The antibody Fv covered a mixed surface on a response regulatory domain-containing protein from Bacteroidales. On one side lay a helix carrying aliphatic and acidic side chains, in the middle a largely nonpolar loop with accessible backbone, and on the other side a set of more polar loops.

Target sequence: MPVKSNNISETNKICIADEEPLISELMQYNLEQAGYKVSVYHTTSEAMDSELTNFDLYIIDVMMENKEGFELARYLKQNLETLHTPLIFCSSRNNEDDVINGLDLGADDYILKPFAMKELVARVNSLMRRRRITLNKSIG

Starting design: VH: EVQLVESGGGLVQPGGSLRLSCAASGFDFGSSIMHWVRQAPGKGLEWVAATLAASKKATYADSVKGRFTISADTSKNTAYLQMNSLRAEDTAVYYCARNLYDVGWYFGYWGQGTLVTVSS VL: DIQMTQSPSSLSASVGDRVTITCRASQSVYSSLAWYQQKPGKAPKLLIYSASSLQSGVPSRFSGSRSGTDFTLTISSLQPEDFATYYCQQFYSTPTFGQGTKVEIK

All structures and outcomes here were computed, so the effects on binding, however reasonable, remain unmeasured predictions. Binder residues are marked VH or VL and numbered sequentially along each chain, not by an antibody scheme; unmarked residues belong to the target. Each variant was compared with the parent sequence, meaning the best design up to that point.

The first swap, VH Asp102→Ser, altered a CDR-H3 residue that paired its backbone with that of Phe115, lay against Ala116 and Met117, and hydrogen-bonded to the Met117 backbone. It was predicted to weaken binding greatly, and the starting design remained the parent sequence. No reliable bound arrangement emerged. A carboxylate is well suited to accepting hydrogen bonds from backbone amides at the start of a helix, where Met117 sits, and the shorter, neutral serine probably could not fill that role.

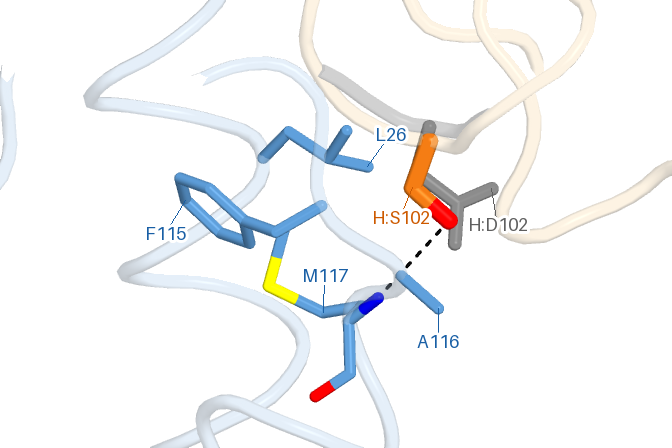
VH Asp102→Ser near Phe115, Ala116 and Met117, with the old side chain gray, the new one orange and target residues blue. Here and below, any dashes link polar atoms that lie close in one sampled model; the text goes by what most predictions agree on, which may be fewer bonds.

One position earlier, VH Tyr101→Leu replaced a ring that rested on Pro114 and Phe115. Leucine was predicted to strengthen binding and entered the parent sequence. It kept the same partners, while VL Phe91 gained contact with Pro114. A smaller, wholly nonpolar side chain may have fitted this hydrophobic patch more comfortably.

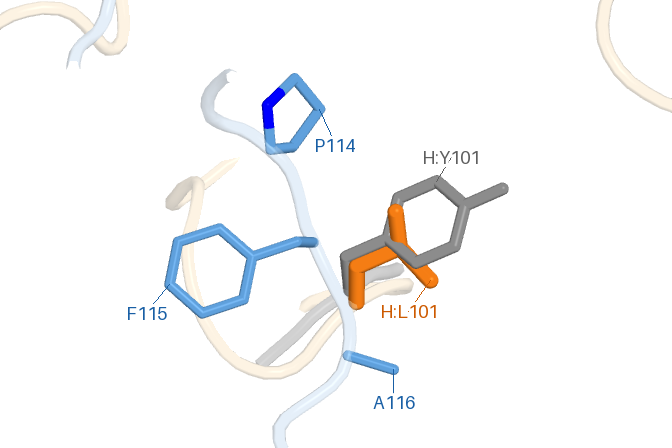
VH Tyr101→Leu beside Pro114, Phe115 and Ala116.

The next variant combined VH Gly30→Pro, VH Leu101→Gly, VL Phe91→Trp and VL Tyr92→Gly. The old residues had, respectively, grazed Tyr29, covered Pro114 and Phe115, met Pro114, and leaned on Ser92. Predicted binding weakened sharply, and the set was dropped. VL Trp91 reached Ser92 and Lys113, and VH Pro30 still only grazed Tyr29, but VH Gly101 scarcely met Phe115 and VL Gly92 had no lasting contact. Removing large side chains plausibly left gaps, although no swap was tested alone.

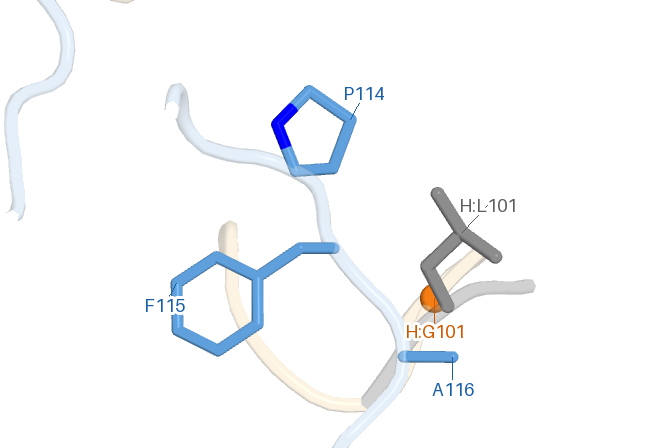
VH Leu101→Gly beside Pro114, Phe115 and Ala116.

In CDR-H2, VH Ser55→Phe exchanged a small residue that touched and hydrogen-bonded to Glu25. The swap was predicted to weaken binding and was not kept. The ring settled against Tyr29 and left Glu25, suggesting that a bulky hydrophobe was a poor match for this spot beside a carboxylate.

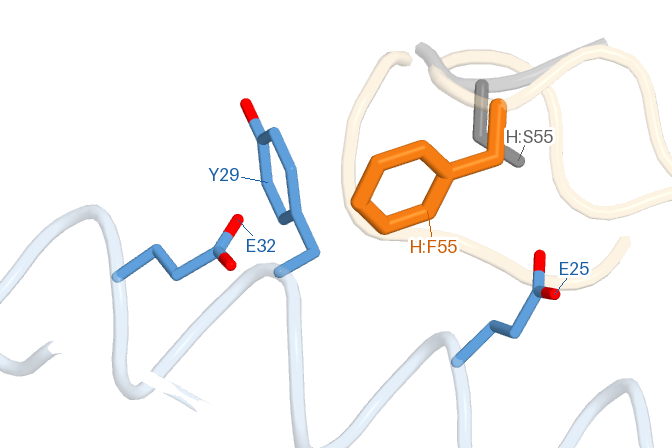
VH Ser55→Phe near Glu25, Tyr29 and Glu32.

VH Ser31→Asn and VL Ser32→Asp changed the first CDR of each chain, where the serines had rested on Tyr29 and brushed Ser92, respectively. Together they were predicted to strengthen binding, and both were carried forward. VH Asn31 kept Tyr29 and added a hydrogen bond to Asn30, while VL Asp32 formed one with Ser92. The longer polar side chains apparently reached partners that serine could not, though their separate contributions were unresolved.

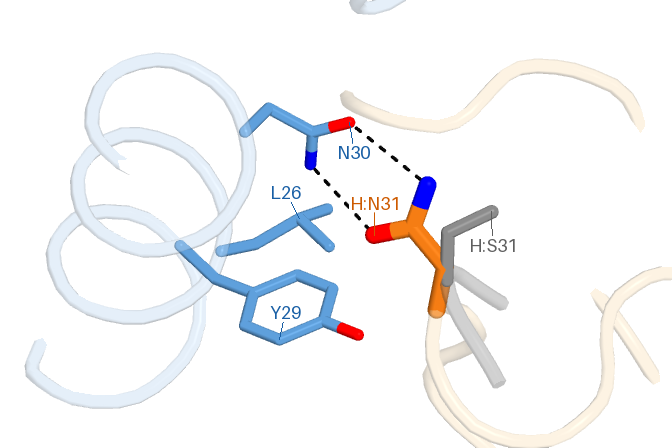
VH Ser31→Asn near Leu26, Tyr29 and Asn30.

VH Thr51→Met, at a position just within reach of Leu22, was paired with VH Tyr106→Phe, whose ring lay on Pro114. Predicted binding was essentially unchanged, and the parent sequence stood. Both new residues kept the old contacts, which suggested that Pro114 needed the ring of VH Tyr106 but not its hydroxyl.

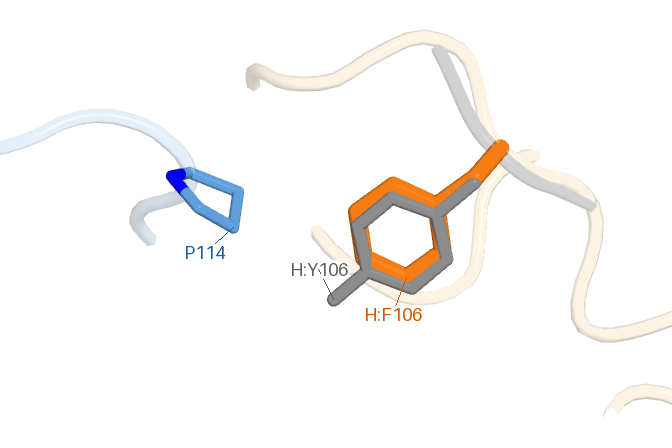
VH Tyr106→Phe against Pro114.

VL Pro95→Ile altered a CDR-L3 residue with no persistent target contact. The variant was predicted to strengthen binding and became the parent sequence. Isoleucine also stayed clear of the target, but VL Tyr30 moved from Ser92 to Lys67, VL Tyr49 met Pro114, and the hydrogen bond from VL Ser31 shifted to the backbone of Asn94. Removing proline may have let the loops settle differently; direct contacts did not explain the gain.

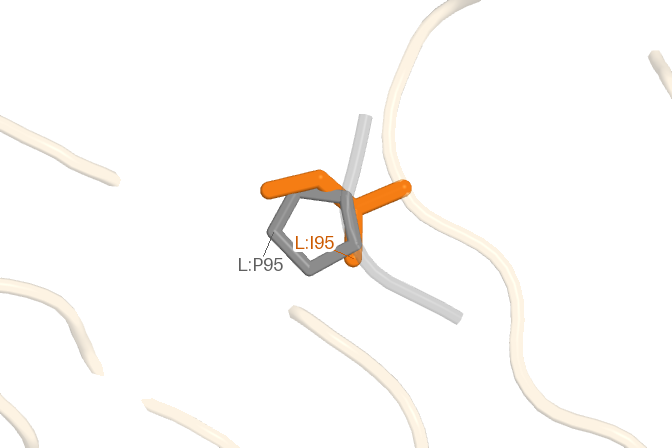
VL Pro95→Ile, with no target residue near enough to be drawn.

Another variant joined VH Trp105→Tyr with VL Ser52→Glu, VL Phe91→Trp and VL Thr94→Gly. The tryptophan had covered Glu20, Leu22 and Ile23, the serine had hydrogen-bonded to Asn94, the phenylalanine had touched Lys113, and the threonine had no regular partner. The combination was predicted to strengthen binding, and all of it was retained. VH Tyr105 gave up Leu22 but hydrogen-bonded to Glu20, and the larger VL Trp91 spanned Lys113 and Ile23. VL Glu52 only skimmed Asn94, and VL Gly94 stayed out of contact. The aromatic swaps offered the likeliest explanation, satisfying a carboxylate while enclosing Ile23, but neither was isolated.

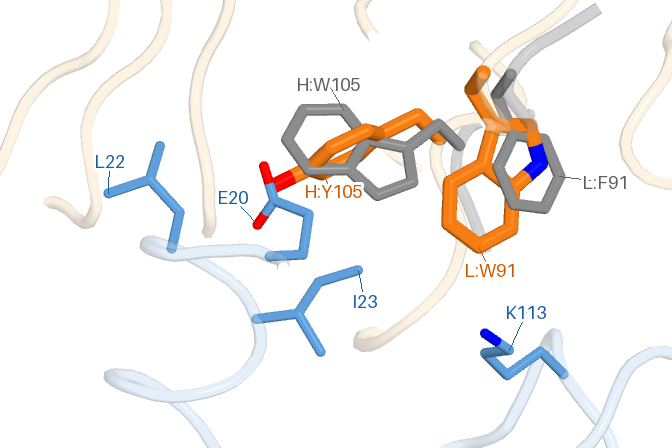
VH Trp105→Tyr and VL Phe91→Trp around Glu20, Leu22, Ile23 and Lys113.

VH Asn31→Ser, VH Ser55→Thr, VH Tyr105→Trp and VL Ser31→Asn were then made together. The outgoing residues had, in that order, bonded to Asn30, touched Glu25, bonded to Glu20 while meeting Ile23, and bonded to the Arg93 backbone. Weaker binding was predicted, so the parent sequence was kept. VH Thr55 and VL Asn31 formed hydrogen bonds to Glu25 and Asn94, but those to Asn30, Glu20 and Arg93 disappeared, and VH Ile33 and VL Trp91 lost Ile23. The losses around Glu20 and Ile23 may have outweighed the new bonds.

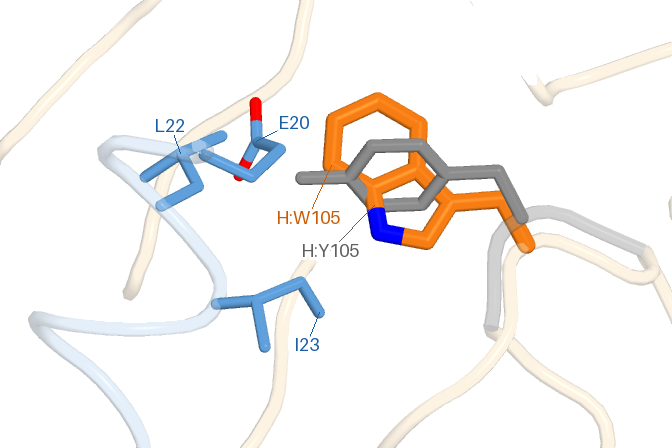
VH Tyr105→Trp beside Glu20, Leu22 and Ile23.

VH Thr51→Leu, again at the margin of Leu22, accompanied VL Ser53→Asp, where serine hydrogen-bonded to Asn94. The pair made no appreciable difference to predicted binding and was set aside. VH Leu51 remained marginal, while VL Asp53 kept Asn94 and added a salt bridge to Arg93. VL Ser50 lost its contact with that arginine, however, and an exposed ion pair may barely have repaid the cost of shedding water.

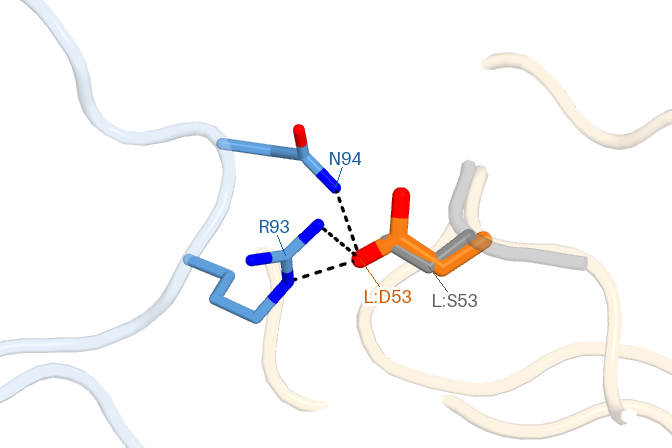
VL Ser53→Asp near Arg93 and Asn94.

VH Ala54→Val enlarged a side chain that lay against Tyr29. Binding was predicted to stay about the same, and alanine was retained. Valine met the same ring while VH Ile33 lost Leu26, so the added bulk seemed to bring no net improvement in packing.

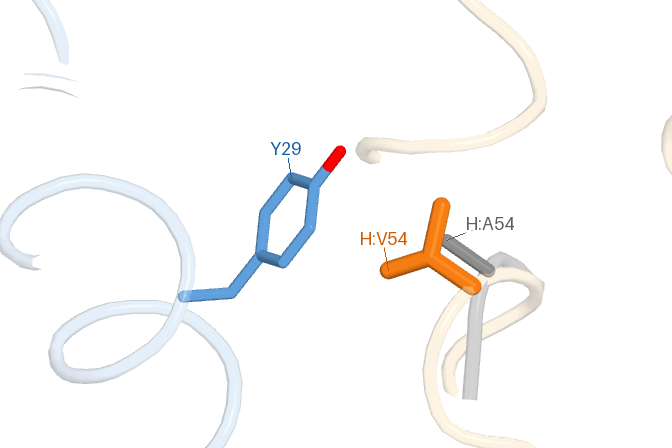
VH Ala54→Val against Tyr29.

VL Ser31→Asp replaced the serine that hydrogen-bonded to the Arg93 backbone. This left predicted binding much as it was, and the swap was not adopted. Aspartate made only glancing contact with Arg93, Asn94 and Asn95. Either the lost bond mattered little, or attraction to the nearby arginine compensated for it.

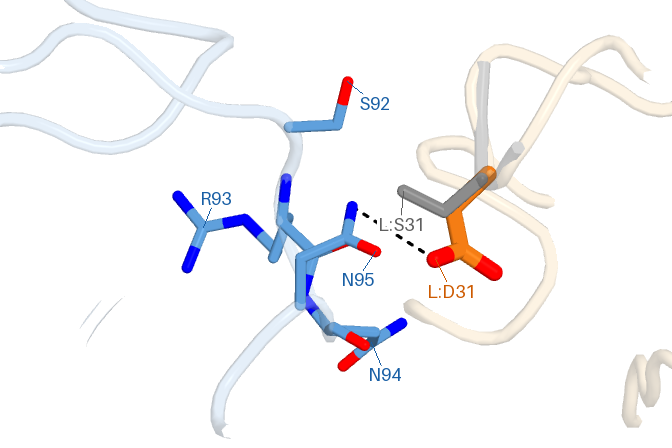
VL Ser31→Asp near Ser92, Arg93, Asn94 and Asn95.

VH Leu52→Arg and VH Gly104→Lys introduced positive charges where leucine had nestled against Glu25 and Leu26 and glycine had lightly touched Ile23 and Pro114. The pair was predicted to weaken binding severely and was discarded. The Fv could no longer be placed on the target with confidence. Either long, charged side chain could have disrupted its largely nonpolar surroundings.

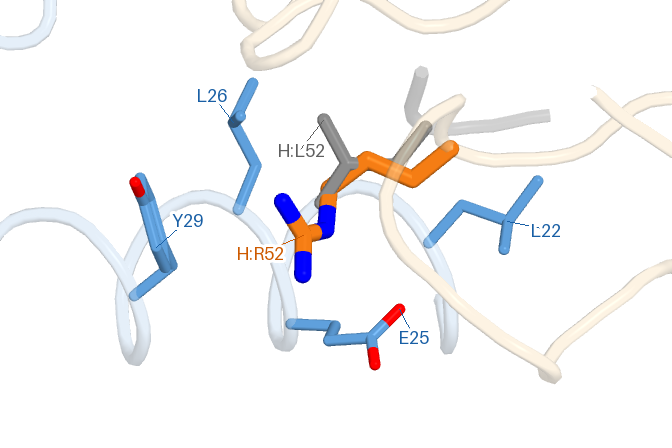
VH Leu52→Arg near Leu22, Glu25, Leu26 and Tyr29.

VH Leu52→Arg was also tested alone, at the same site on Glu25 and Leu26. It too was predicted to weaken binding drastically, and leucine stayed. Again no dependable complex was obtained, so this swap sufficed for the loss, and the effect of VH Lys104 remained unknown. Despite the neighboring glutamate, the site probably required compact, nonpolar packing against the helix.

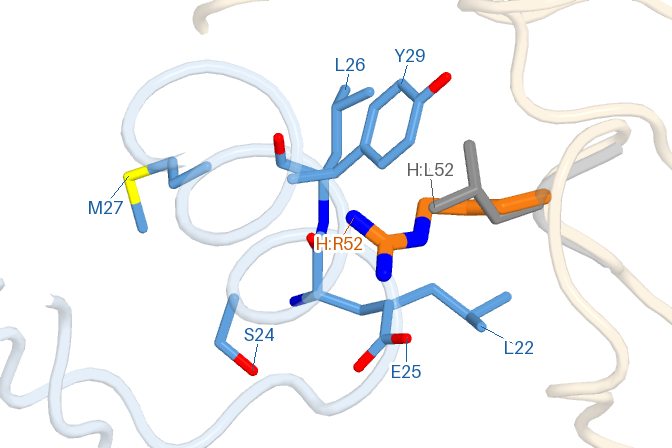
VH Leu52→Arg laid onto the parent sequence's pose, near Leu22, Glu25, Leu26 and Tyr29.

A further variant comprised VH Asn31→Gly, VH Tyr105→Trp, VL Glu52→Asp and VL Trp91→Tyr. These positions had engaged, respectively, Asn30, both Glu20 and Ile23, the fringe of Asn94, and both Ile23 and Lys113. A large weakening of binding was predicted, and none of the swaps was kept. VH Gly31 and VL Asp52 made only faint contacts, VH Trp105 traded Glu20 for Leu22, and VL Tyr91 fell away from the target. VH Ile33 lost Ile23, and VH Asp102 lost its backbone pairing with Phe115. The center of the interface appeared to have loosened, though no single swap could be blamed.

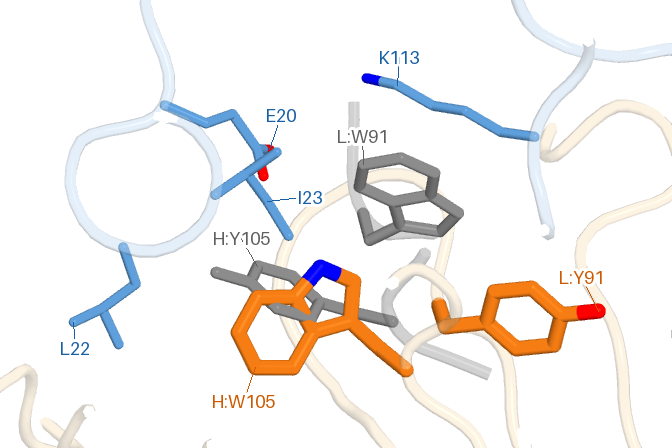
VH Tyr105→Trp and VL Trp91→Tyr around Glu20, Leu22, Ile23 and Lys113.

VH Ile33→Tyr and VH Val103→Tyr were combined with VH Lys57→Asn and VL Ser31→Pro. The isoleucine had contacted Leu22, Ile23 and Leu26, and the valine Ile23, Lys113 and Phe115. The lysine had lain along Pro21, Leu22 and Glu25, while the serine bonded to the Arg93 backbone. This variant was predicted to weaken binding markedly, leaving the parent sequence in place. VH Tyr103 added hydrogen bonds to Asp18 and Lys113, VH Asn57 added one to Glu25, and VL Pro31 touched Ser92. However, VH Tyr33 missed Leu26, VL Trp91 lost Ile23, and VL Tyr30 lost Met63 and Lys67. The larger rings may have crowded the center and displaced their neighbors, although the other swaps could also have contributed.

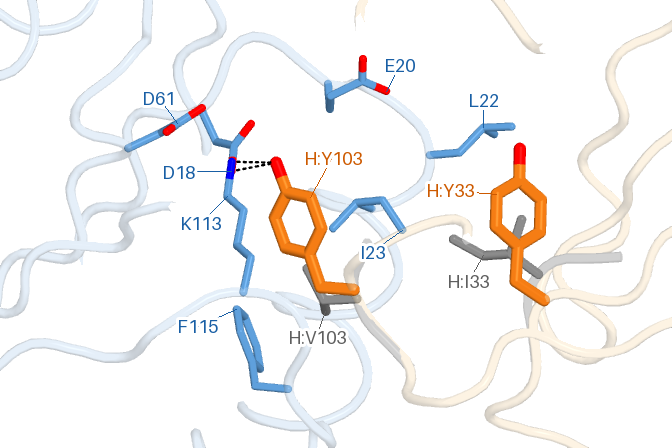
VH Val103→Tyr and VH Ile33→Tyr near Asp18, Leu22, Ile23, Lys113 and Phe115.

VH Asn31→His changed the residue that hydrogen-bonded to Asn30. The prediction was for no real change in binding, and asparagine remained. Histidine lay against Tyr29 and Gln33 and hydrogen-bonded to the latter, suggesting that this edge accepted one polar partner in place of another.

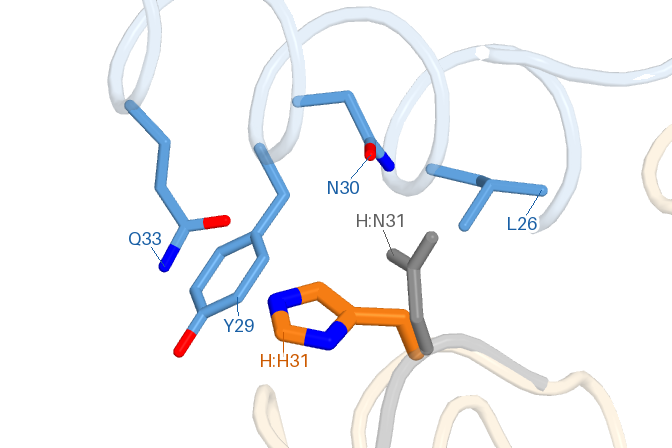
VH Asn31→His near Leu26, Tyr29, Asn30 and Gln33.

The best design overall carried VH Ser31→Asn, VH Tyr101→Leu and VH Trp105→Tyr, together with VL Ser32→Asp, VL Ser52→Glu, VL Phe91→Trp, VL Thr94→Gly and VL Pro95→Ile. It was predicted to bind far more strongly than the starting design, and its interface was modelled with confidence.

Final design: VH: EVQLVESGGGLVQPGGSLRLSCAASGFDFGNSIMHWVRQAPGKGLEWVAATLAASKKATYADSVKGRFTISADTSKNTAYLQMNSLRAEDTAVYYCARNLLDVGYYFGYWGQGTLVTVSS VL: DIQMTQSPSSLSASVGDRVTITCRASQSVYSDLAWYQQKPGKAPKLLIYSAESLQSGVPSRFSGSRSGTDFTLTISSLQPEDFATYYCQQWYSGITFGQGTKVEIK

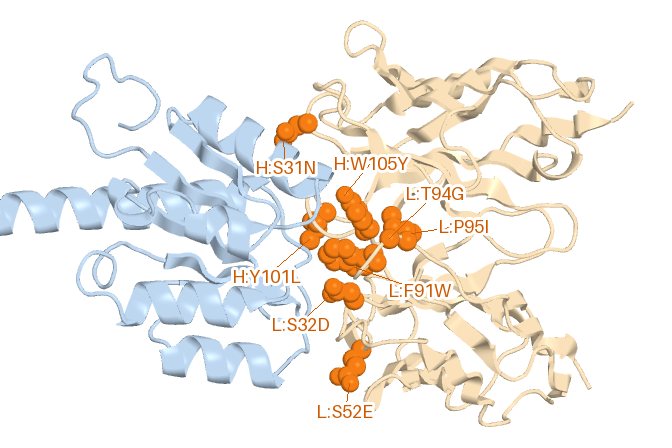
The final complex, with the target pale blue, the binder pale orange and side chains that differ from the start as orange spheres.

Overall, the predictions favored a CDR-H3 paired with the Phe115 backbone, with aspartate at VH 102 engaging Met117 and leucine at VH 101 covering Pro114 and Phe115. Against the helix, they favored leucine at VH 52 and a small residue at VH 55. Evidence from combined swaps also supported enclosing Ile23 with aliphatic VH Ile33 and VH Val103, tryptophan at VL 91, and a tyrosine at VH 105 that could bond to Glu20. Polar side chains at VH 31 and VL 32 suited the rim near Asn30 and Ser92, and isoleucine was preferred to proline at VL 95 without touching the target.

The predictions disfavored serine at VH 102, arginine at VH 52 and phenylalanine at VH 55, as well as combinations that stripped interface side chains to glycine or crowded Ile23 with additional rings. An extra salt bridge or a little more bulk at the rim brought no predicted gain, and new hydrogen bonds did not rescue variants that lost the close packing at the center.